User: The target is 8-oxo-dGTP diphosphatase from Bacillota, possibly just one domain of it. Where does a 73-residue minibinder sit on it?

Target: MDRSEKTVLTNMCMIYDDDGNVLVQDRRDSDWGGITFPGGHVEKGESFTDAVIREVYEETGLTIEIPQICGLKQWPEDDGSRYIVLFYKTSHFAGELKSSEEGEVYWTKLSRLKELPLARGMELMLRVFLEDEVSEYYIYEEDGEWKHVLK

Starting binder: SRGLYNPPPDDPDYQEFLRLLAEARELNQRNGGRMTPESRELDRKLDEVEDRMLAKAKERGEIDDDYKDWRFR

This is the structural model for those sequences.
Amino acid sequence: MDRSEKTVLTNMCMIYDDDGNVLVQDRRDSDWGGITFPGGHVEKGESFTDAVIREVYEETGLTIEIPQICGLKQWPEDDGSRYIVLFYKTSHFAGELKSSEEGEVYWTKLSRLKELPLARGMELMLRVFLEDEVSEYYIYEEDGEWKHVLK
Amino acid sequence: SRGLYNPPPDDPDYQEFLRLLAEARELNQRNGGRMTPESRELDRKLDEVEDRMLAKAKERGEIDDDYKDWRFR
């Protein structure tokens, strides 16, 4: 039995400091706009760690070290592929912030995120980032309805 | 979830907090996310109103004295 499947691999990184700040991206995308964390696609053949370091640099100007995987989000797409977002966090960063065309990046207090206009799905993704016992945000379709589950 | 205090919607400090937060977001959109004297002032005002809300909630018994939010201070 062939157990391979088509996948789209992406990442997202919570960068934080000792004062309760996290780096957010205020996305301008009309389909998925609002407050989220930086991230992007894993290139073909690319290390997952190298990908998240590269994407953070491209989106924010920061060089991060020791990104630690803390969970993931995954769902099926209409074309049969499985979409996977690998979640990382790190407090090890250096450099000068530089926003990208995808949206402004800036520091804000983690405690304020619940009151910001979050990108769709970010409320549940935050639980994966922040709660050690939550590892997965799983989305699937059942009877024409999209179901959202944390594991 | 246990770490989150939700003030009454019509609390004047909560309304001021929401206004300041929206103002900070608009400022960041205009200045490309750069830290400016205006950004620092809004941050200071946000800290002040947040501290007032938590102190008031503790005095009223709405949260415990050892209450923590996401900042974990």

Reply: The site spans a helical stretch carrying the target's Arg112, Lys114 and Glu115, strand residues including Met14, Tyr16 and Asp26, and a patch around Leu130. All structures and binding effects here are computed predictions, not measurements. Each variant is built on and compared with the incumbent, the best design so far.

User: Asp43, in the binder's second helix, forms a salt bridge with the target's Arg112. What does asparagine in place of Asp43 do to binding?

Reply: It weakens predicted binding, and no reliable pose emerges. Asparagine keeps the size but drops the charge, which probably matters opposite arginine.

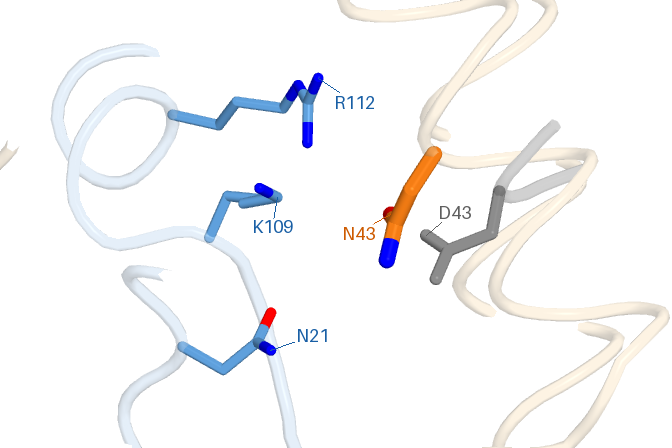
Asparagine in place of Asp43 near the target's Lys109 and Arg112, with the old side chain gray, the new one orange and target residues blue. Throughout, dashed lines are the polar contacts of just the one model drawn; some don't hold up in repeat predictions, and the text doesn't count them.

User: The binder's loop residue Trp70 rests on the target's Leu126. Would tyrosine in place of Trp70, together with asparagine in place of Asp43, be an upgrade?

Reply: No, a predicted downgrade, with the placement uncertain. Asn43 already hurts alone, so this says little about Tyr70.

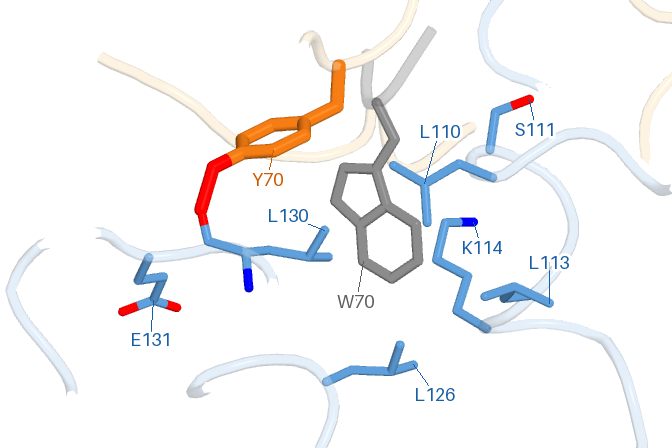
Tyrosine in place of Trp70, with the target's Leu126, Leu130 and Glu131.

User: Arg25, in the binder's first helix, pairs with the target's Asp26 and touches Pro117. How does lysine in place of Arg25, with glutamate in place of Asp43, fare?

Reply: It fares worse in prediction and finds no convincing pose. Both swaps preserve charge, so reach and geometry may matter too, at either position.

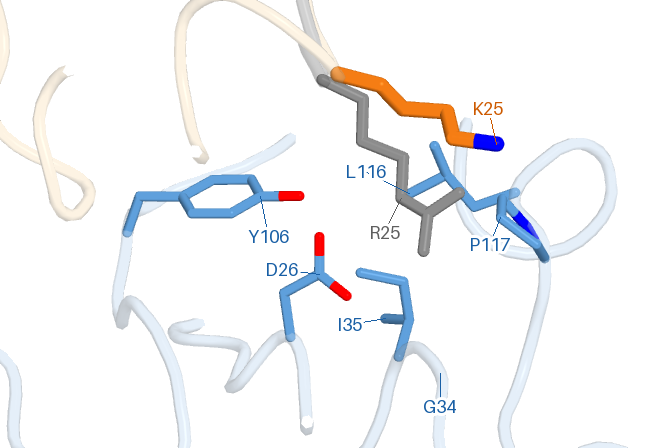
Lysine in place of Arg25, overlaid on the earlier pose near the target's Asp26 and Pro117.

User: The binder's loop residue Leu4 touches the target's Lys114, while its strand residue Lys68 has no steady partner. Label phenylalanine in place of Leu4, plus glutamate in place of Lys68, as gain, loss or neutral.

Reply: A predicted gain, giving a new incumbent. Phe4 lies against the target's Leu110, Ser111 and Lys114, and the binder's Phe72 picks up Met14. Glu68 stays unengaged. The larger ring plausibly buries more surface, though neither swap is tested alone.

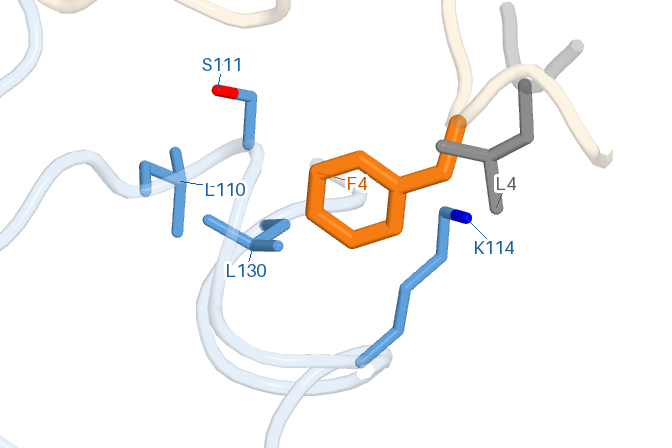
Phenylalanine in place of Leu4, with the target's Leu110, Ser111 and Lys114.

User: In the binder's first helix, Tyr14 hydrogen-bonds to the target's Glu115, and Phe17 leans on Arg112 and Glu115. Rate aspartate in place of Tyr14, with leucine in place of Phe17, for affinity.

Reply: Strongly negative, most likely, with no dependable pose. Both rings are gone, and aspartate may repel Glu115.

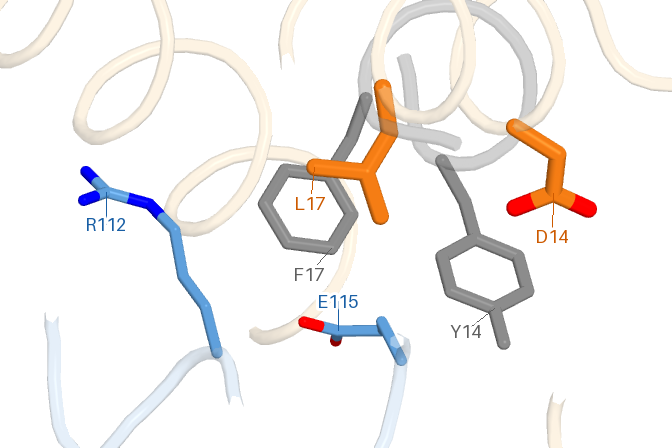
Aspartate in place of Tyr14 and leucine in place of Phe17, with the target's Arg112 and Glu115.

User: In the binder's loops, Tyr5's backbone hydrogen-bonds to the target's Lys114, and Phe72 nestles among Met14, Tyr16, Val22, Leu110 and Leu130. True or false: glutamate in place of Tyr5, with tyrosine in place of Phe72, boosts affinity.

Reply: False; predicted affinity goes down and the pose is unclear. Glutamate could still make that backbone bond, so the contacts offer no simple explanation.

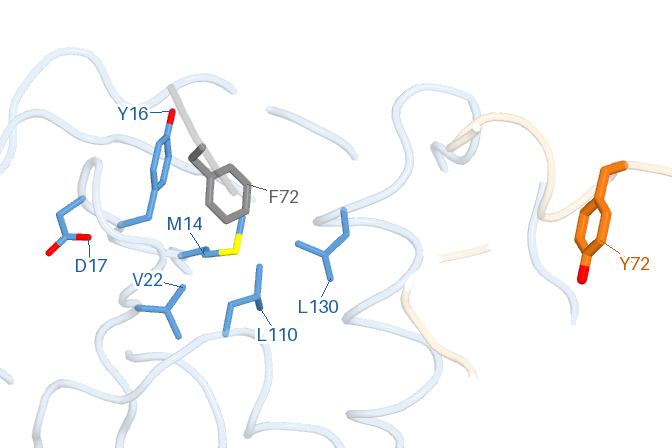
Tyrosine in place of Phe72, overlaid on the earlier pose near the target's Met14, Tyr16 and Leu110.

User: Leu21, in the binder's first helix, sits against the target's Arg112, Glu115 and Leu116. What does arginine in place of Leu21 do?

Reply: It sharply weakens predicted binding, leaving no trustworthy pose. Leucine probably fills a snug nonpolar spot, where a long, charged side chain beside Arg112 fits poorly.

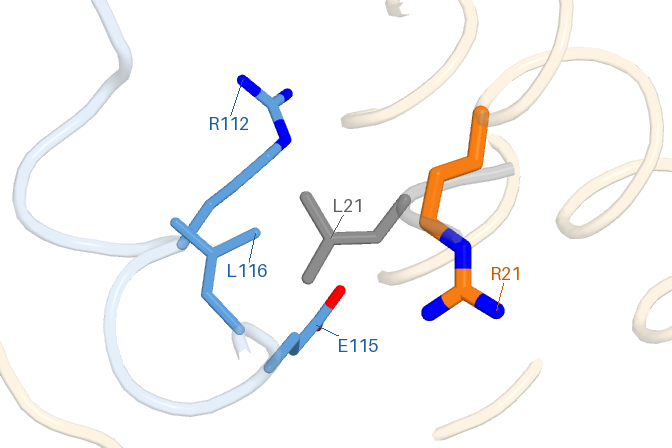
Arginine in place of Leu21, with the target's Arg112, Glu115 and Leu116.

User: Suppose the binder has histidine in place of Phe17, by the target's Arg112 and Glu115, and tyrosine in place of Arg25, Asp26's partner. An upgrade?

Reply: No, a predicted downgrade, without a settled pose. Tyrosine cannot form the salt bridge, a plausible cause, though histidine may contribute.

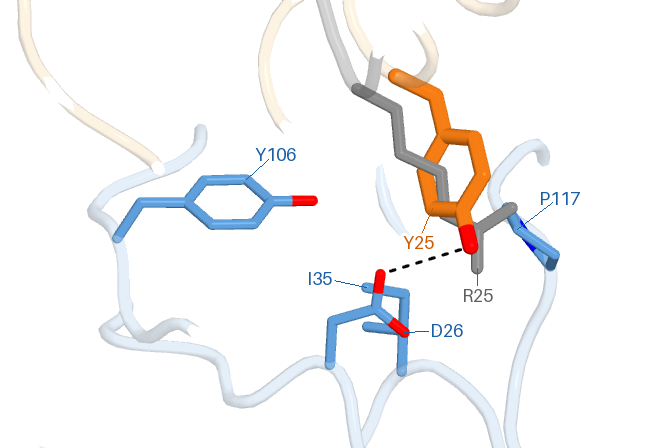
Tyrosine in place of Arg25, with the target's Asp26, Tyr106 and Pro117.

User: How does proline in place of Leu21, with methionine in place of Arg25, fare? The originals touch the target's Leu116 and Asp26, respectively.

Reply: Far worse in prediction, and it cannot be placed reliably. Proline tends to disrupt helices and methionine has no charge to offer Asp26; either could be responsible.

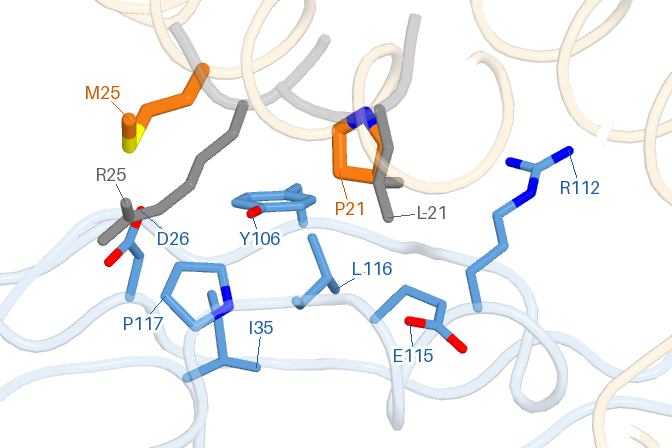
Proline in place of Leu21 and methionine in place of Arg25, overlaid on the earlier pose near the target's Asp26 and Leu116.

User: Label isoleucine in place of Arg25, the binder's link to the target's Asp26, as gain, loss or neutral.

Reply: A large predicted loss, with no clear pose. This swap comes alone, suggesting that arginine's long, charged side chain helps anchor the helix.

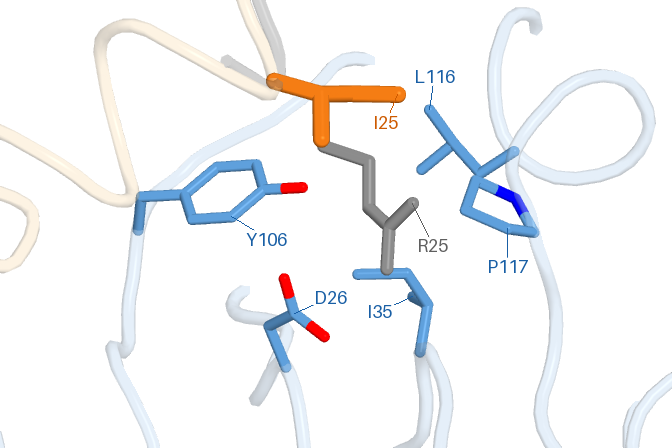
Isoleucine in place of Arg25, with the target's Asp26, Leu116 and Pro117.

User: Rate histidine in place of Phe17, with tyrosine in place of Phe72. The originals lie on the target's Arg112 and Glu115, and in the patch around Met14, respectively.

Reply: Null for affinity, most likely, so the incumbent stays. His17 only grazes its partners. Tyr72 keeps the target's Met14 and Tyr16, trading the other nonpolar contacts for a hydrogen bond to Lys89, while the binder's Asp69 meets Ser111. These shifts may cancel. Their tolerance here hints that Glu5 and Tyr25 drove the earlier losses.

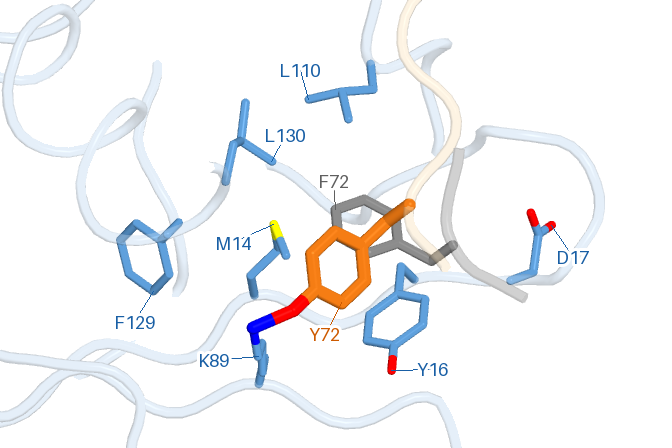
Tyrosine in place of Phe72, with the target's Met14, Tyr16 and Lys89.

User: The binder's first-helix Gln29 hydrogen-bonds to the target's Asp26 and touches Arg28; its loop residue Gly33 skims Glu104, Val105 and Tyr106. True or false: histidine in place of Gln29, lysine in place of Gly33 and methionine in place of Phe72, by Met14, boost affinity.

Reply: False; predicted affinity falls steeply, and the pose is unresolved. Lysine might crowd a turn suited to glycine, but no swap can be singled out.

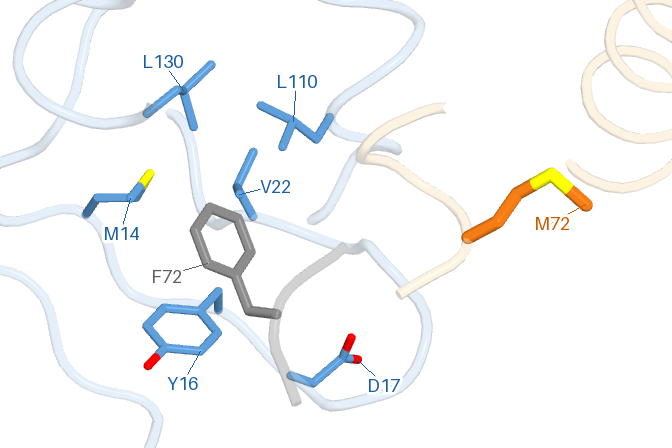
Methionine in place of Phe72, overlaid on the earlier pose near the target's Met14, Val22 and Leu110.

User: What does proline in place of Phe72 do, in that nonpolar patch around the target's Met14?

Reply: It strengthens predicted binding and becomes the incumbent. Pro72 keeps the target's Met14, Tyr16, Val22 and Leu110, leaves Leu130 and adds Gly20. The binder's Asp69 meets Ser111, Arg71 hydrogen-bonds to Asp18's backbone, and Arg73's backbone bonds to Lys89. The compact, rigid ring may seat the whole tail better.

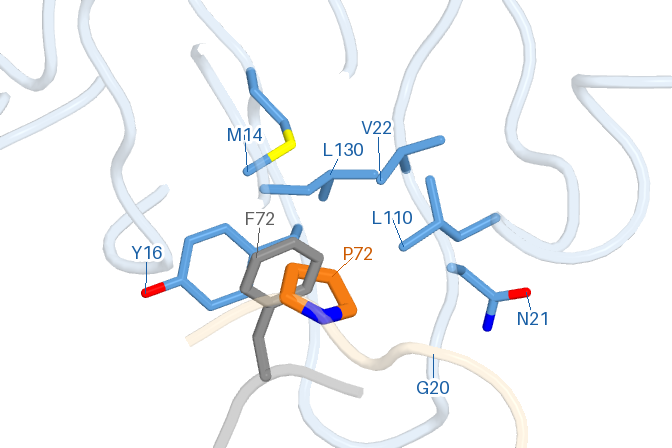
Proline in place of Phe72, with the target's Met14, Tyr16, Gly20 and Val22.

User: The binder's Gln29 hydrogen-bonds to the target's Asp26, and its second-helix Leu46 touches Arg112. Would leucine in place of Gln29, with methionine in place of Leu46, be an upgrade?

Reply: Yes, a predicted upgrade, and both carry forward. Leu29 lies against the target's Asp26 and Glu104, and Met46 stays on Arg112. The binder's Arg25 gains Leu116, while Gly32 loses its backbone bond to Ser99. Better packing may outweigh the lost hydrogen bonds, with credit undivided between the swaps.

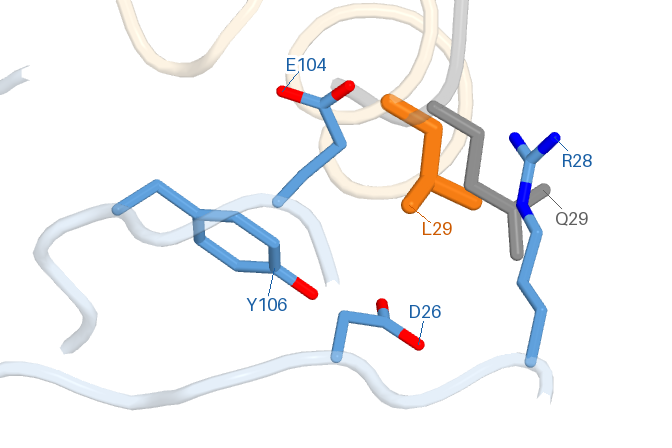
Leucine in place of Gln29, with the target's Asp26, Glu104 and Tyr106.

User: The binder's Phe17 and Asp43 both engage the target's Arg112. How does leucine in place of Phe17, with asparagine in place of Asp43, fare?

Reply: Far worse, by prediction. Leu17 loses steady contact, and Asn43 offers a hydrogen bond instead of a salt bridge. The binder's Asp47 gains a bridge to the target's Lys109, but Arg25 leaves Leu116 and Leu29 leaves Asp26. A looser hold on Arg112 is the likely cost.

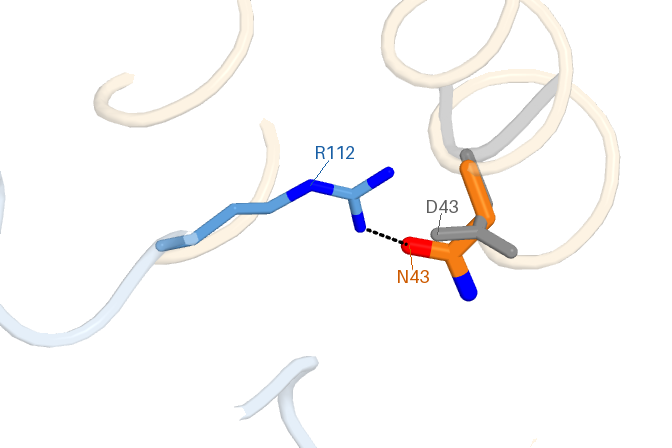
Asparagine in place of Asp43, with the target's Arg112.

User: The binder's loop residue Asn6 brushes the target's Lys114, its second-helix Glu48 has no steady partner, and Trp70 now rests on Leu130 and Glu131. Label lysine in place of Asn6, lysine in place of Glu48 and tyrosine in place of Trp70 as gain, loss or neutral.

Reply: A predicted gain, making a new incumbent. Tyr70 keeps both contacts and hydrogen-bonds to Glu131; neither lysine engages steadily. The binder's Phe4 reaches Leu126, Arg25 exchanges Leu116 for packing and a hydrogen bond with Tyr106, and Leu29 leaves Asp26. Tyrosine's hydroxyl plausibly helps, but its effect is not isolated.

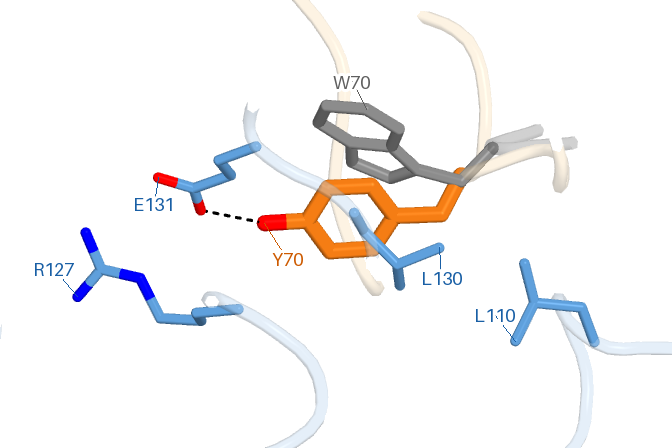
Tyrosine in place of Trp70, with the target's Leu130 and Glu131.

User: Which design is best overall?

Reply: That incumbent, predicted to bind far better than the start, with a confidently modelled interface. It carries Phe4, Lys6, Leu29, Met46, Lys48, Glu68, Tyr70 and Pro72.

Final binder: SRGFYKPPPDDPDYQEFLRLLAEARELNLRNGGRMTPESRELDRKMDKVEDRMLAKAKERGEIDDDYEDYRPR

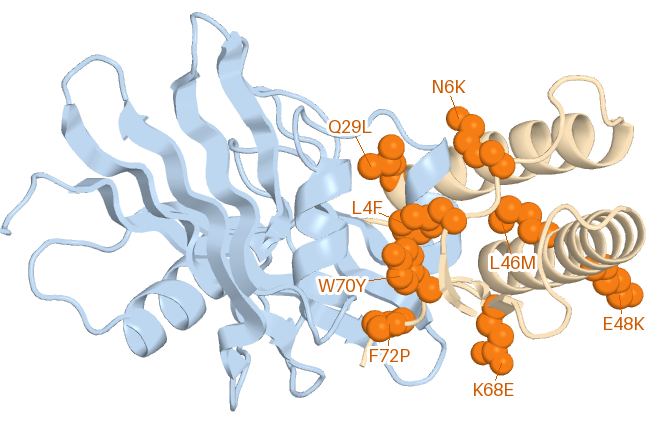
The final complex, with the target pale blue, the binder pale orange and side chains differing from the start as orange spheres.

User: What does this target want from a binder?

Reply: The predictions favor surrounding the target's Arg112 with acids, the binder's Asp43, Asp47 and Glu50, and with nonpolar side chains at 17, 21 and 46. On the first helix, they favor Tyr14 against the target's Glu115, a ring at 17, leucine at 21 and arginine at 25 for Asp26. In the tail, compact Pro72 suits the patch around the target's Met14. Aromatic Phe4, nonpolar Leu29 and hydrogen-bonding Tyr70 also look useful, though each arrives with other swaps.

They argue against neutralizing Asp43, putting charge at 21 or replacing Arg25, and, less firmly, against proline within the first helix or losing the rings at 14 and 17.